# How a three-helix minibinder meets a YcbK family protein, mutation by mutation

Target, a YcbK family protein from Negativicutes (possibly one domain of it): MLSKYFYESELECKGYQRGNGCCNGLPADGMNVELMQKLDALREAVQRPVYVTSGYRCPIHNSKVSYATLSFHTKGMAADIYCDGMTVDELADKAVNIGFRGVERNYDMDYVHVDVRPEQYYFVHLNGADYECDGRGNII

Starting design, a minibinder of 83 residues: SIVEEGKRKLKIFEKLFEEFKEEYKIRDFSERDKRLYKKALERMAEALKELIEYIEKGDDESIKKIMKKIRRTIEDFRKVLYQ

Where do the two proteins meet? Helices 2 and 3 of the binder, along with the end of its chain, cover a mixed patch of the target. One side is acidic, with D108 and D110 close together and D130 nearby, beside M109, H125, N127 and G128. The other side runs through K64, V65, S66 and Y67 to S54, R57, R18 and H61, where positive charge is more common.

How does the starting design sit there? The binder's R32, R35, L36, K39 and R43, all on helix 2, face the stretch from Y107 to D110. On helix 3, its R72 reaches H125 and D130, E75 meets S66 and Y67, and Y82 lies near K64. Every structure and every ranking described here is a computed prediction; none of it has been measured in a laboratory.

## R43N

What happens when the arginine at position 43, on helix 2, becomes asparagine? In the starting design, R43 lies against the target's D108 and forms a salt bridge with it.

The new design ranks far worse than the starting design, which therefore remains the best design so far. N43 still hydrogen-bonds to D108 and rests on N127 and G128, while the binder's R32 and K39 pick up salt bridges with D110 and D108. The likely reason is charge: asparagine is neutral and cannot replace the salt bridge that R43 itself makes.

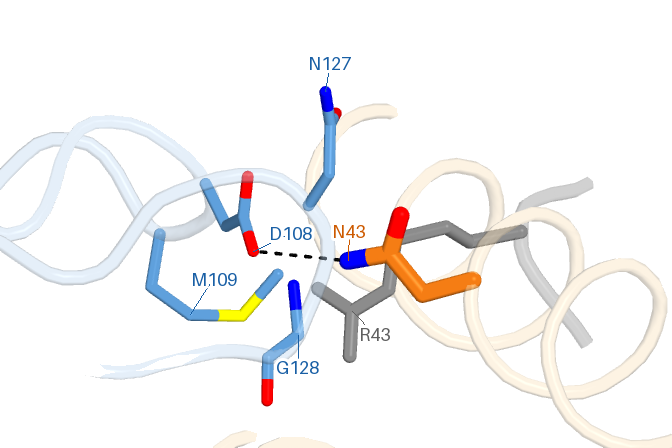
R43N in close-up, with the old side chain in gray, the new one in orange, and the target's D108, M109, N127 and G128 in blue. These views use one predicted model apiece and draw its polar contacts as dashes; the text goes by what most predictions agree on, which may be fewer bonds.

## K69Y/E75A

Can helix 3 take a tyrosine at 69 and an alanine at 75? K69 only grazes the target's N127 and G128. E75 does more, hydrogen-bonding to S66 and to the backbone of Y67 while lying against both residues.

This design ranks far worse, and neither mutation is kept. Y69 settles against N127, but A75 retains only its contact with Y67. Alanine has no polar group in its side chain, so the lost hydrogen bonds may well matter. The two mutations arrive together, however, and their shares can't be separated.

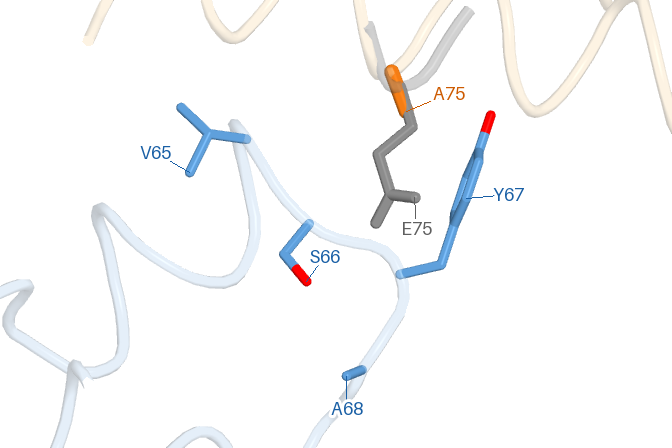
Close-up of E75A, with the target's V65, S66, Y67 and A68.

## K69R/Q83D

What if position 69 keeps its positive charge as arginine, while the glutamine at 83, near the end of the chain, becomes aspartate? K69 still has only slight contact with N127 and G128, and Q83 hydrogen-bonds to S54 through its backbone.

The pair ranks better than the starting design, so R69 and D83 are carried forward. R69 now lies against N127 and G128. D83 forms a salt bridge with R57, hydrogen-bonds to S54 and H61, and touches V65. A negative charge probably suits this positively charged corner of the target, although the gain belongs to the pair and not to either mutation alone.

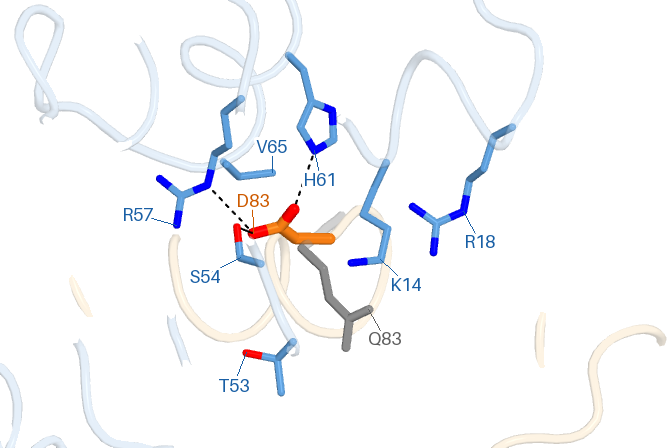
Close-up of Q83D, with the target's K14, R18, T53, S54, R57, H61 and V65.

## R32F

Would an aromatic ring serve at position 32, on helix 2? The arginine there lies against the target's Y82, and its side chain hydrogen-bonds to the backbone of M109 and D110.

With this single mutation, the design ranks far worse, and R32 stays. F32 does find neighbors, resting against T53, Y82 and D110. What it lacks is polarity: phenylalanine can't form the hydrogen bonds that R32 makes, which probably costs more than the added ring contact returns.

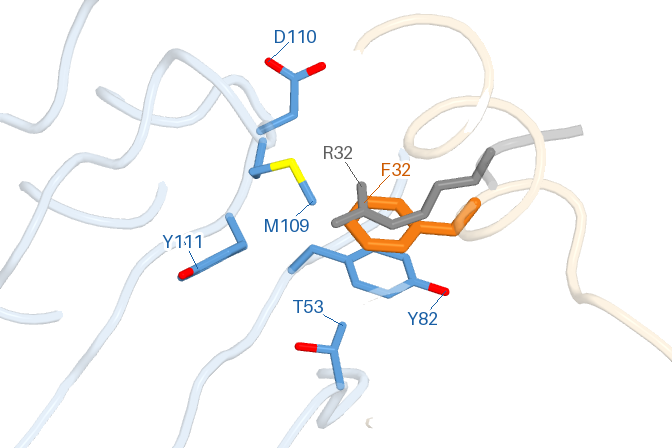
Close-up of R32F, with the target's T53, Y82, M109, D110 and Y111.

## L36Y/R69Q/R72V

How does the binder fare with tyrosine at 36, glutamine at 69 and valine at 72? L36 sits on M109 and D110, and R69 on N127 and G128. R72 has the richest set of contacts, with a hydrogen bond to H125, a salt bridge with D130, and packing on H125 and G128.

The triple mutant falls far below the best design so far, and none of its mutations is kept. Y36 gains a hydrogen bond to D110, Q69 has little contact left, and V72 touches only G128. Valine is uncharged and can't pair with D130, a plausible part of the loss, but three simultaneous mutations leave the blame unassigned.

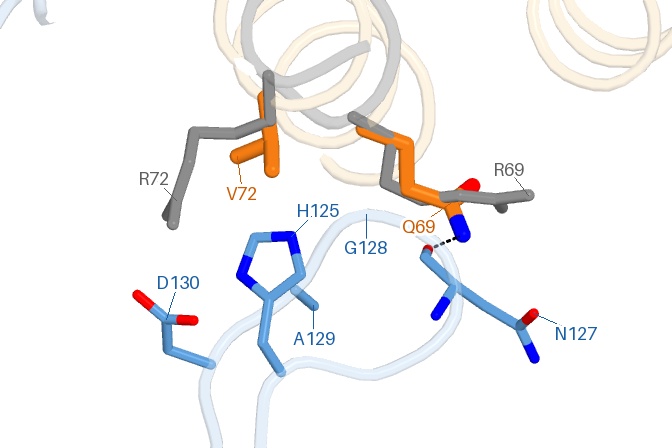
Close-up of R72V and R69Q, with the target's H125, N127, G128, A129 and D130.

## R32E/L81D

What does reversing the charge at 32 do, combined with an aspartate at 81 on helix 3? R32 keeps its contact with Y82 and its hydrogen bonds to the backbone of M109 and D110. L81 only brushes the target's R18.

It ranks far worse, and the best design so far is unchanged. The model gives no reliable placement for this variant, so no new contacts can be read from it. A glutamate at 32 would bring negative charge toward D110, and repulsion is a reasonable suspicion, though L81D may contribute too.

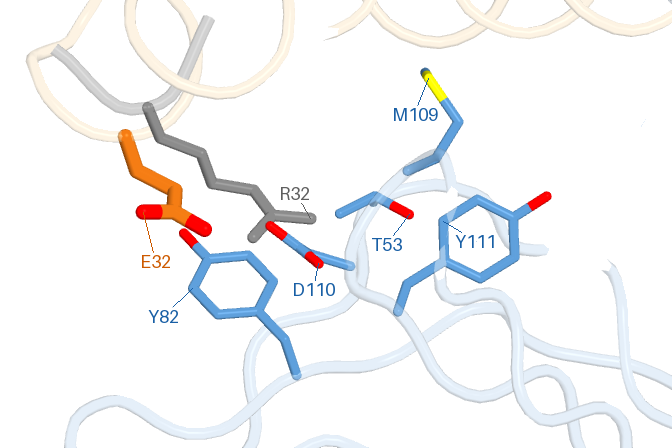
Close-up of R32E, laid onto the earlier design's pose, with the target's T53, Y82, M109, D110 and Y111.

## E75K/D76A/L81I

Can the acidic pair on helix 3 be replaced by lysine at 75 and alanine at 76, with isoleucine at 81? E75 rests on S66 and Y67 and hydrogen-bonds to the backbone of Y67. D76 sits on M109, uncomfortably near the like charge of D108, and L81 has only marginal contact with R18.

Again the ranking is far worse, so all three original residues remain. K75 still lies on S66 and Y67 but loses the hydrogen bond, A76 has little left to touch, and I81 is much like L81. Removing the negative charge at 75 is one possible cause. Relieving the D76 and D108 repulsion brings no visible benefit in this combination.

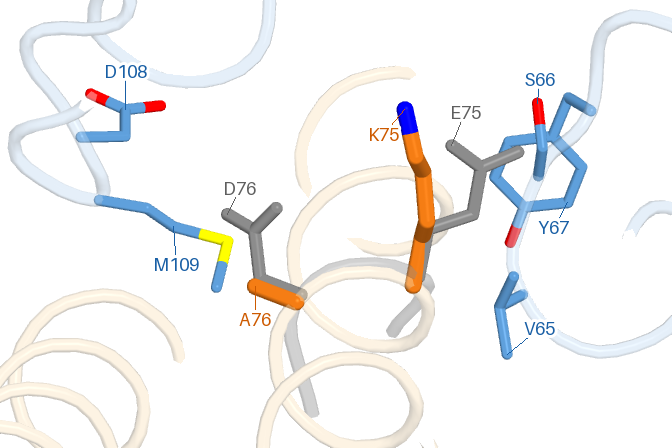
Close-up of E75K and D76A, with the target's V65, S66, Y67, D108 and M109.

## L36Y/R43F/E75D

What if tyrosine returns at 36, with phenylalanine at 43 and a shorter acid at 75? L36 lies on M109 and D110. R43 packs on D108, pairs with its charge and hydrogen-bonds to its backbone, while E75 holds S66 and Y67 as before.

This design ranks worse, by a smaller margin than the other setbacks so far, and it is set aside. Y36 rests on D108 and M109, F43 has no lasting contact with the target, and D75 keeps only its packing on Y67. An uncharged ring at 43 can't pair with D108, which may explain part of the drop.

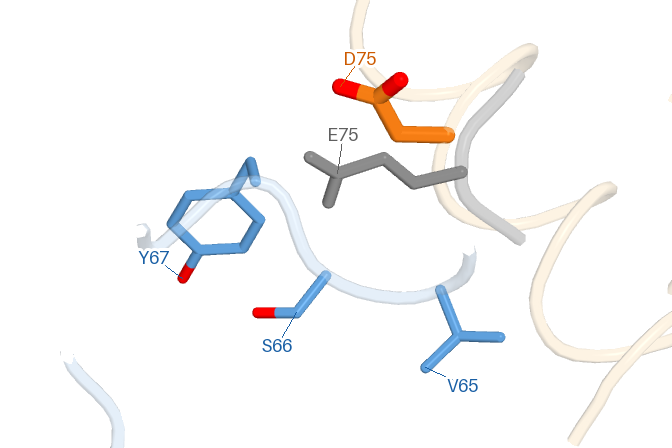
Close-up of E75D, with the target's V65, S66 and Y67.

## E75T/V80W/D83N

How do threonine at 75, tryptophan at 80 and asparagine at 83 work together? E75 has its contacts with S66 and Y67, and V80 just reaches M109. D83 bonds to S54 and H61, forms the salt bridge with R57, and touches V65.

The answer is a far worse ranking, and the best design so far stands. T75 touches only Y67, while W80 now packs on M109. N83 keeps its hydrogen bonds to S54 and H61 and adds one from its backbone to R18, yet, being neutral, it gives up the salt bridge with R57. That lost charge is a likely contributor, not a proven one.

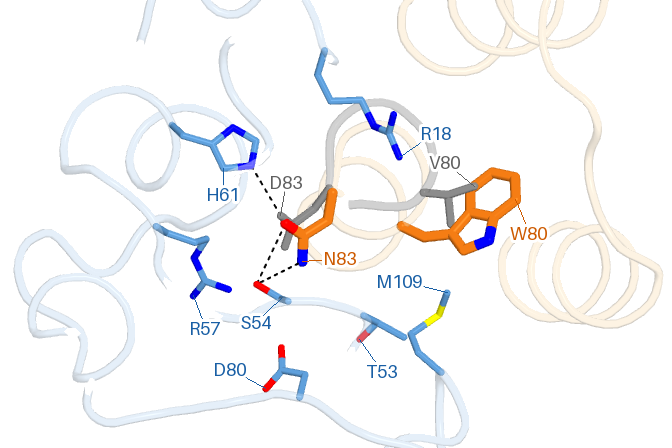
Close-up of D83N and V80W, with the target's R18, T53, S54, R57, H61, D80 and M109.

## R27M/R72Q/D83P

Does the binder tolerate methionine at 27, glutamine at 72 and proline at 83? R27, in a loop, sits near the like charge of R18. R72 serves H125, G128 and D130, and D83 serves S54, R57, H61 and V65.

Not according to the ranking, which is far worse; all three mutations are dropped. M27 has no steady contact. Q72 still lies on H125 and G128 but has neither the hydrogen bond nor the salt bridge, and P83 makes only light contact. Two charged partnerships disappear at once, probably a heavy loss, though the design can't say which matters more.

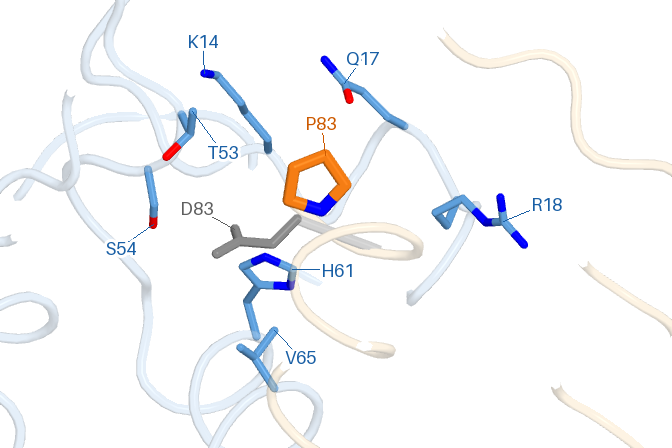
Close-up of D83P, with the target's K14, Q17, R18, T53, S54, H61 and V65.

## K39G/K68R/R71K

What follows when K39 on helix 2 is cut back to glycine, while K68 becomes arginine and R71 becomes lysine on helix 3? K39 has a salt bridge with D110 and a hydrogen bond to the backbone of Y107. K68 is at the fringe near G128, and R71 lies on Y67.

This combination ranks better, and G39, R68 and K71 join the best design so far. G39 touches nothing, R68 remains at the fringe, and K71 still covers Y67. Meanwhile, the binder's R32 gains a salt bridge with D110, which may make up for the charge lost at 39. Which mutation drives the improvement is unresolved.

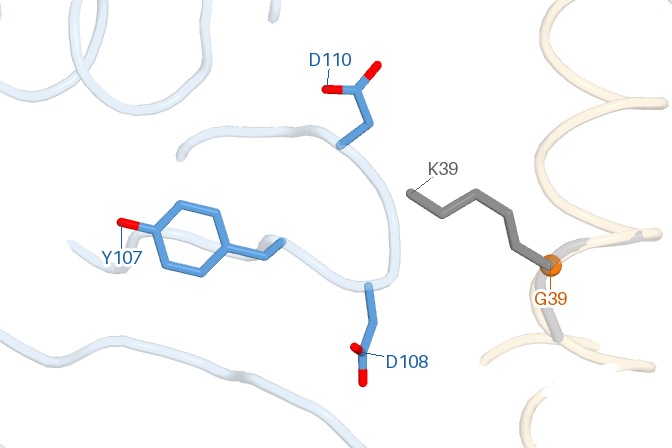
Close-up of K39G, with the target's Y107, D108 and D110.

## E75D

What does shortening the acid at 75 do by itself? E75 lies on S66 and Y67 and hydrogen-bonds to the backbone of Y67.

The ranking is about the same, so E75 is retained. D75 keeps the hydrogen bond and its contact with S66, though it no longer packs on Y67. Aspartate carries the same charge as glutamate, which probably explains why so little changes. It also suggests that the earlier L36Y/R43F/E75D design owes its drop mostly to its other mutations.

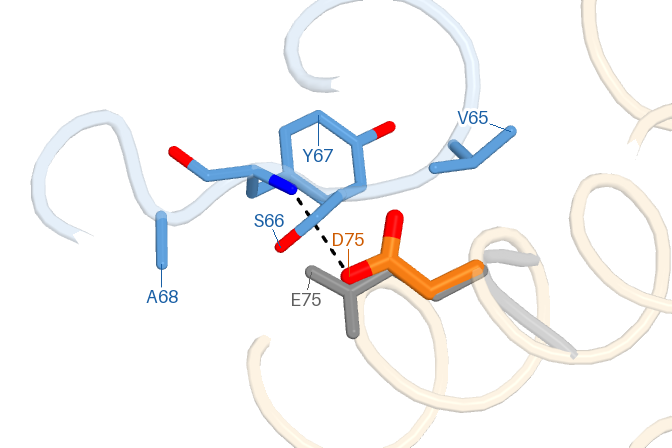
Close-up of E75D, with the target's V65, S66, Y67 and A68.

## R35V/R78Y

Can two arginines give way, one to valine at 35 and one to tyrosine at 78? R35, on helix 2, forms a salt bridge with D110. R78, on helix 3, hydrogen-bonds to Y67.

The result ranks far worse, and both arginines stay. V35 reaches nothing, while Y78 turns up against K64 without the bond to Y67. A neutral valine can't answer the charge of D110, so the missing salt bridge is a fair suspect, with R78Y as a possible accomplice.

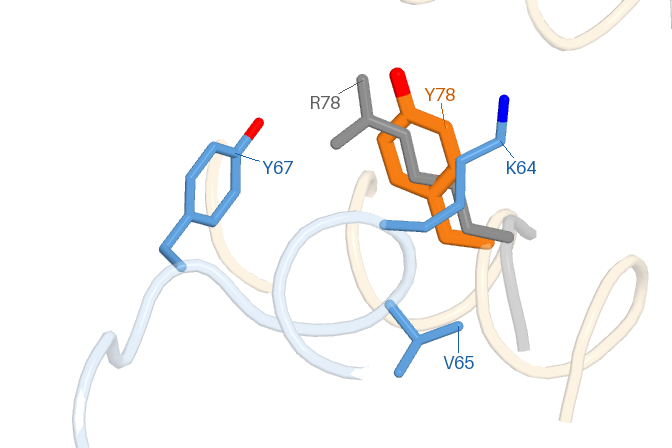
Close-up of R78Y, with the target's K64, V65 and Y67.

## D76S/V80W

Might serine at 76 and tryptophan at 80 improve the middle of helix 3? D76 lies on M109 close to the like charge of D108, and V80 has only a light touch on M109.

This design ranks far worse, and neither mutation is kept. S76 and W80 both pack on M109, but elsewhere the binder's R32 loses its contact with Y82 and R35 loses its salt bridge with D110. Tryptophan is much bulkier than valine and may disturb the fit, but the contacts don't settle the matter.

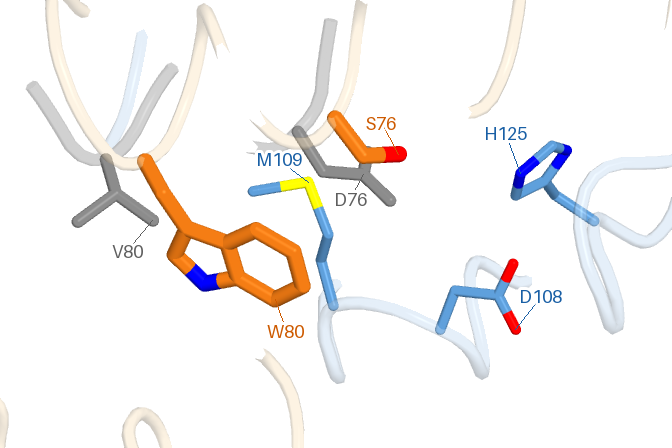
Close-up of D76S and V80W, with the target's D108, M109 and H125.

## K79A/Y82E

What do K79 and Y82 contribute near the end of helix 3? K79 hydrogen-bonds to the target's Y111, despite lying near the like charge of R57. The binder's Y82 packs on K64 and bonds to R18 through its backbone.

Replacing them ranks far worse, so both are restored. A79 has no steady contact, and E82 keeps the backbone bond to R18 but not the packing on K64. Alanine can't supply the polar contact with Y111, which may be part of the cost; the share due to Y82E is unknown.

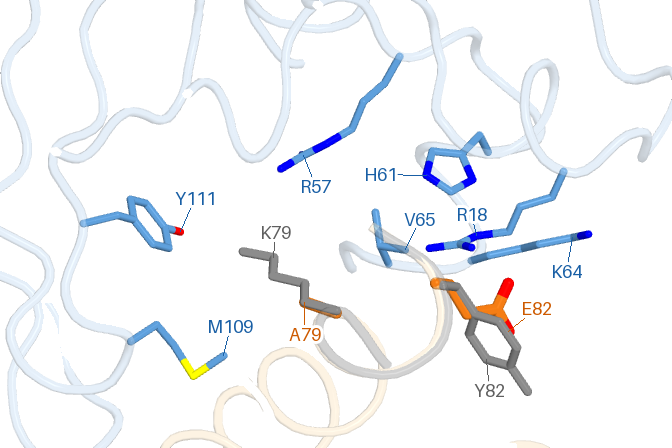
Close-up of Y82E and K79A, with the target's R18, R57, H61, K64, V65, M109 and Y111.

## R27W/E75Y

How does the binder take two large aromatic residues, at 27 and 75? R27 sits near R18 with its like charge, and E75 lies on S66 and Y67 with a hydrogen bond to the backbone of Y67.

It ranks far worse, leaving the best design so far in place. The predicted pose is too uncertain to show where W27 or Y75 goes. Tyrosine lacks the negative charge of E75, a possible factor, but this pair offers no firmer explanation.

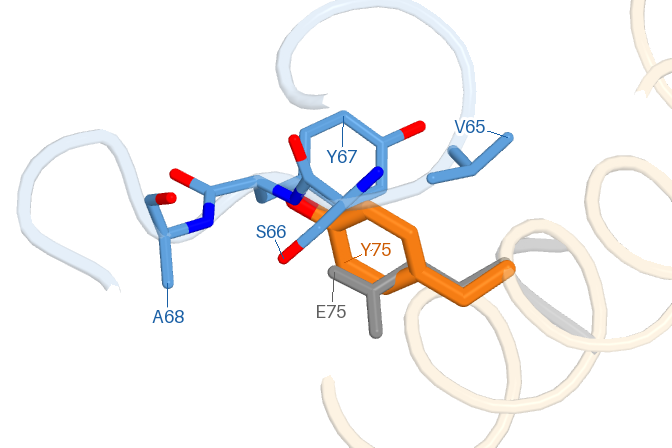
Close-up of E75Y, laid onto the earlier design's pose, with the target's V65, S66, Y67 and A68.

## K25E

Can a mutation away from the interface matter? K25 is on helix 1 and has no steady contact with the target, and here it becomes glutamate.

The design ranks better, and E25 is carried forward. E25 touches nothing on the target either. A few contacts shift elsewhere: R43 loses its hydrogen bond to the backbone of D108, and D83 no longer packs on V65 or sits near the like charge of the target's D80. None of this clearly accounts for the gain.

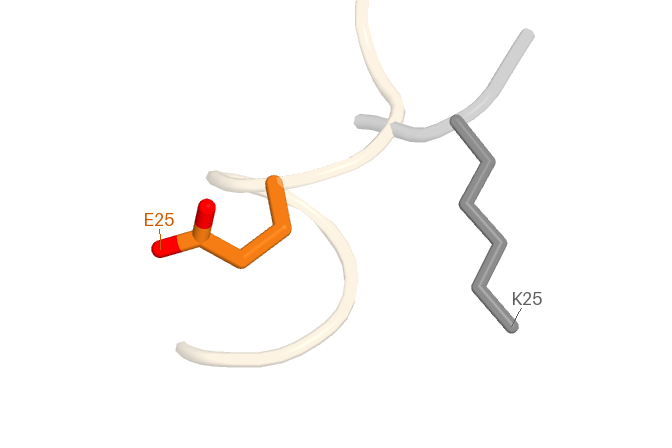
Close-up of K25E, with the old binder laid onto the new pose and no target residue near enough to be drawn.

## The best design overall

Which design finishes on top? It is the one carrying K25E, K39G, K68R, K69R, R71K and Q83D, and it ranks far better than the starting design.

Best design overall: SIVEEGKRKLKIFEKLFEEFKEEYEIRDFSERDKRLYKGALERMAEALKELIEYIEKGDDESIKKIMRRIKRTIEDFRKVLYD

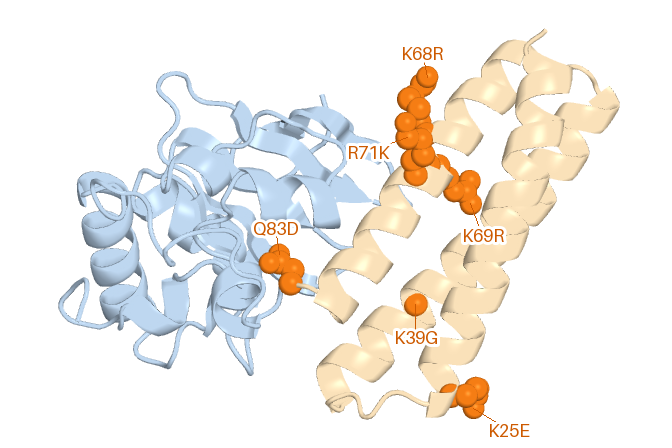
The whole final complex, with the target in pale blue, the binder in pale orange, and the side chains that differ from the start as orange spheres.

## What does this target want from a binder?

Which positions carry the interface? For the acidic side, the predictions favor arginine at 32 and 43, facing D110 and D108. These are the best supported lessons, since R32F and R43N each rank far worse alone. Arginine at 35 and 72 also looks valuable, pairing with D110 and D130, but its replacements were tried only alongside other mutations. Not every positive charge is needed: glycine at 39 sits in a better design.

What suits the other side? Position 75 favors a short acid that can hold the backbone of Y67; glutamate and aspartate rank alike, while alanine, lysine, threonine and tyrosine all appear in far worse combinations. Aspartate at 83 suits R57, S54 and H61, with asparagine and proline both found in losing company. K79, R78 and the binder's Y82 seem worth keeping for Y111, Y67 and K64, on thinner evidence.

What should be avoided? The predictions speak against neutral or acidic side chains opposite D108 and D110. They also give no support to tyrosine at 36, where leucine covers M109, or to tryptophan at 80, though neither was tested alone. D76 is a caution: it sits near D108's like charge, yet designs with alanine or serine there rank far worse. And K25E is a reminder that a helpful mutation may lie outside the interface, for reasons the contacts don't reveal.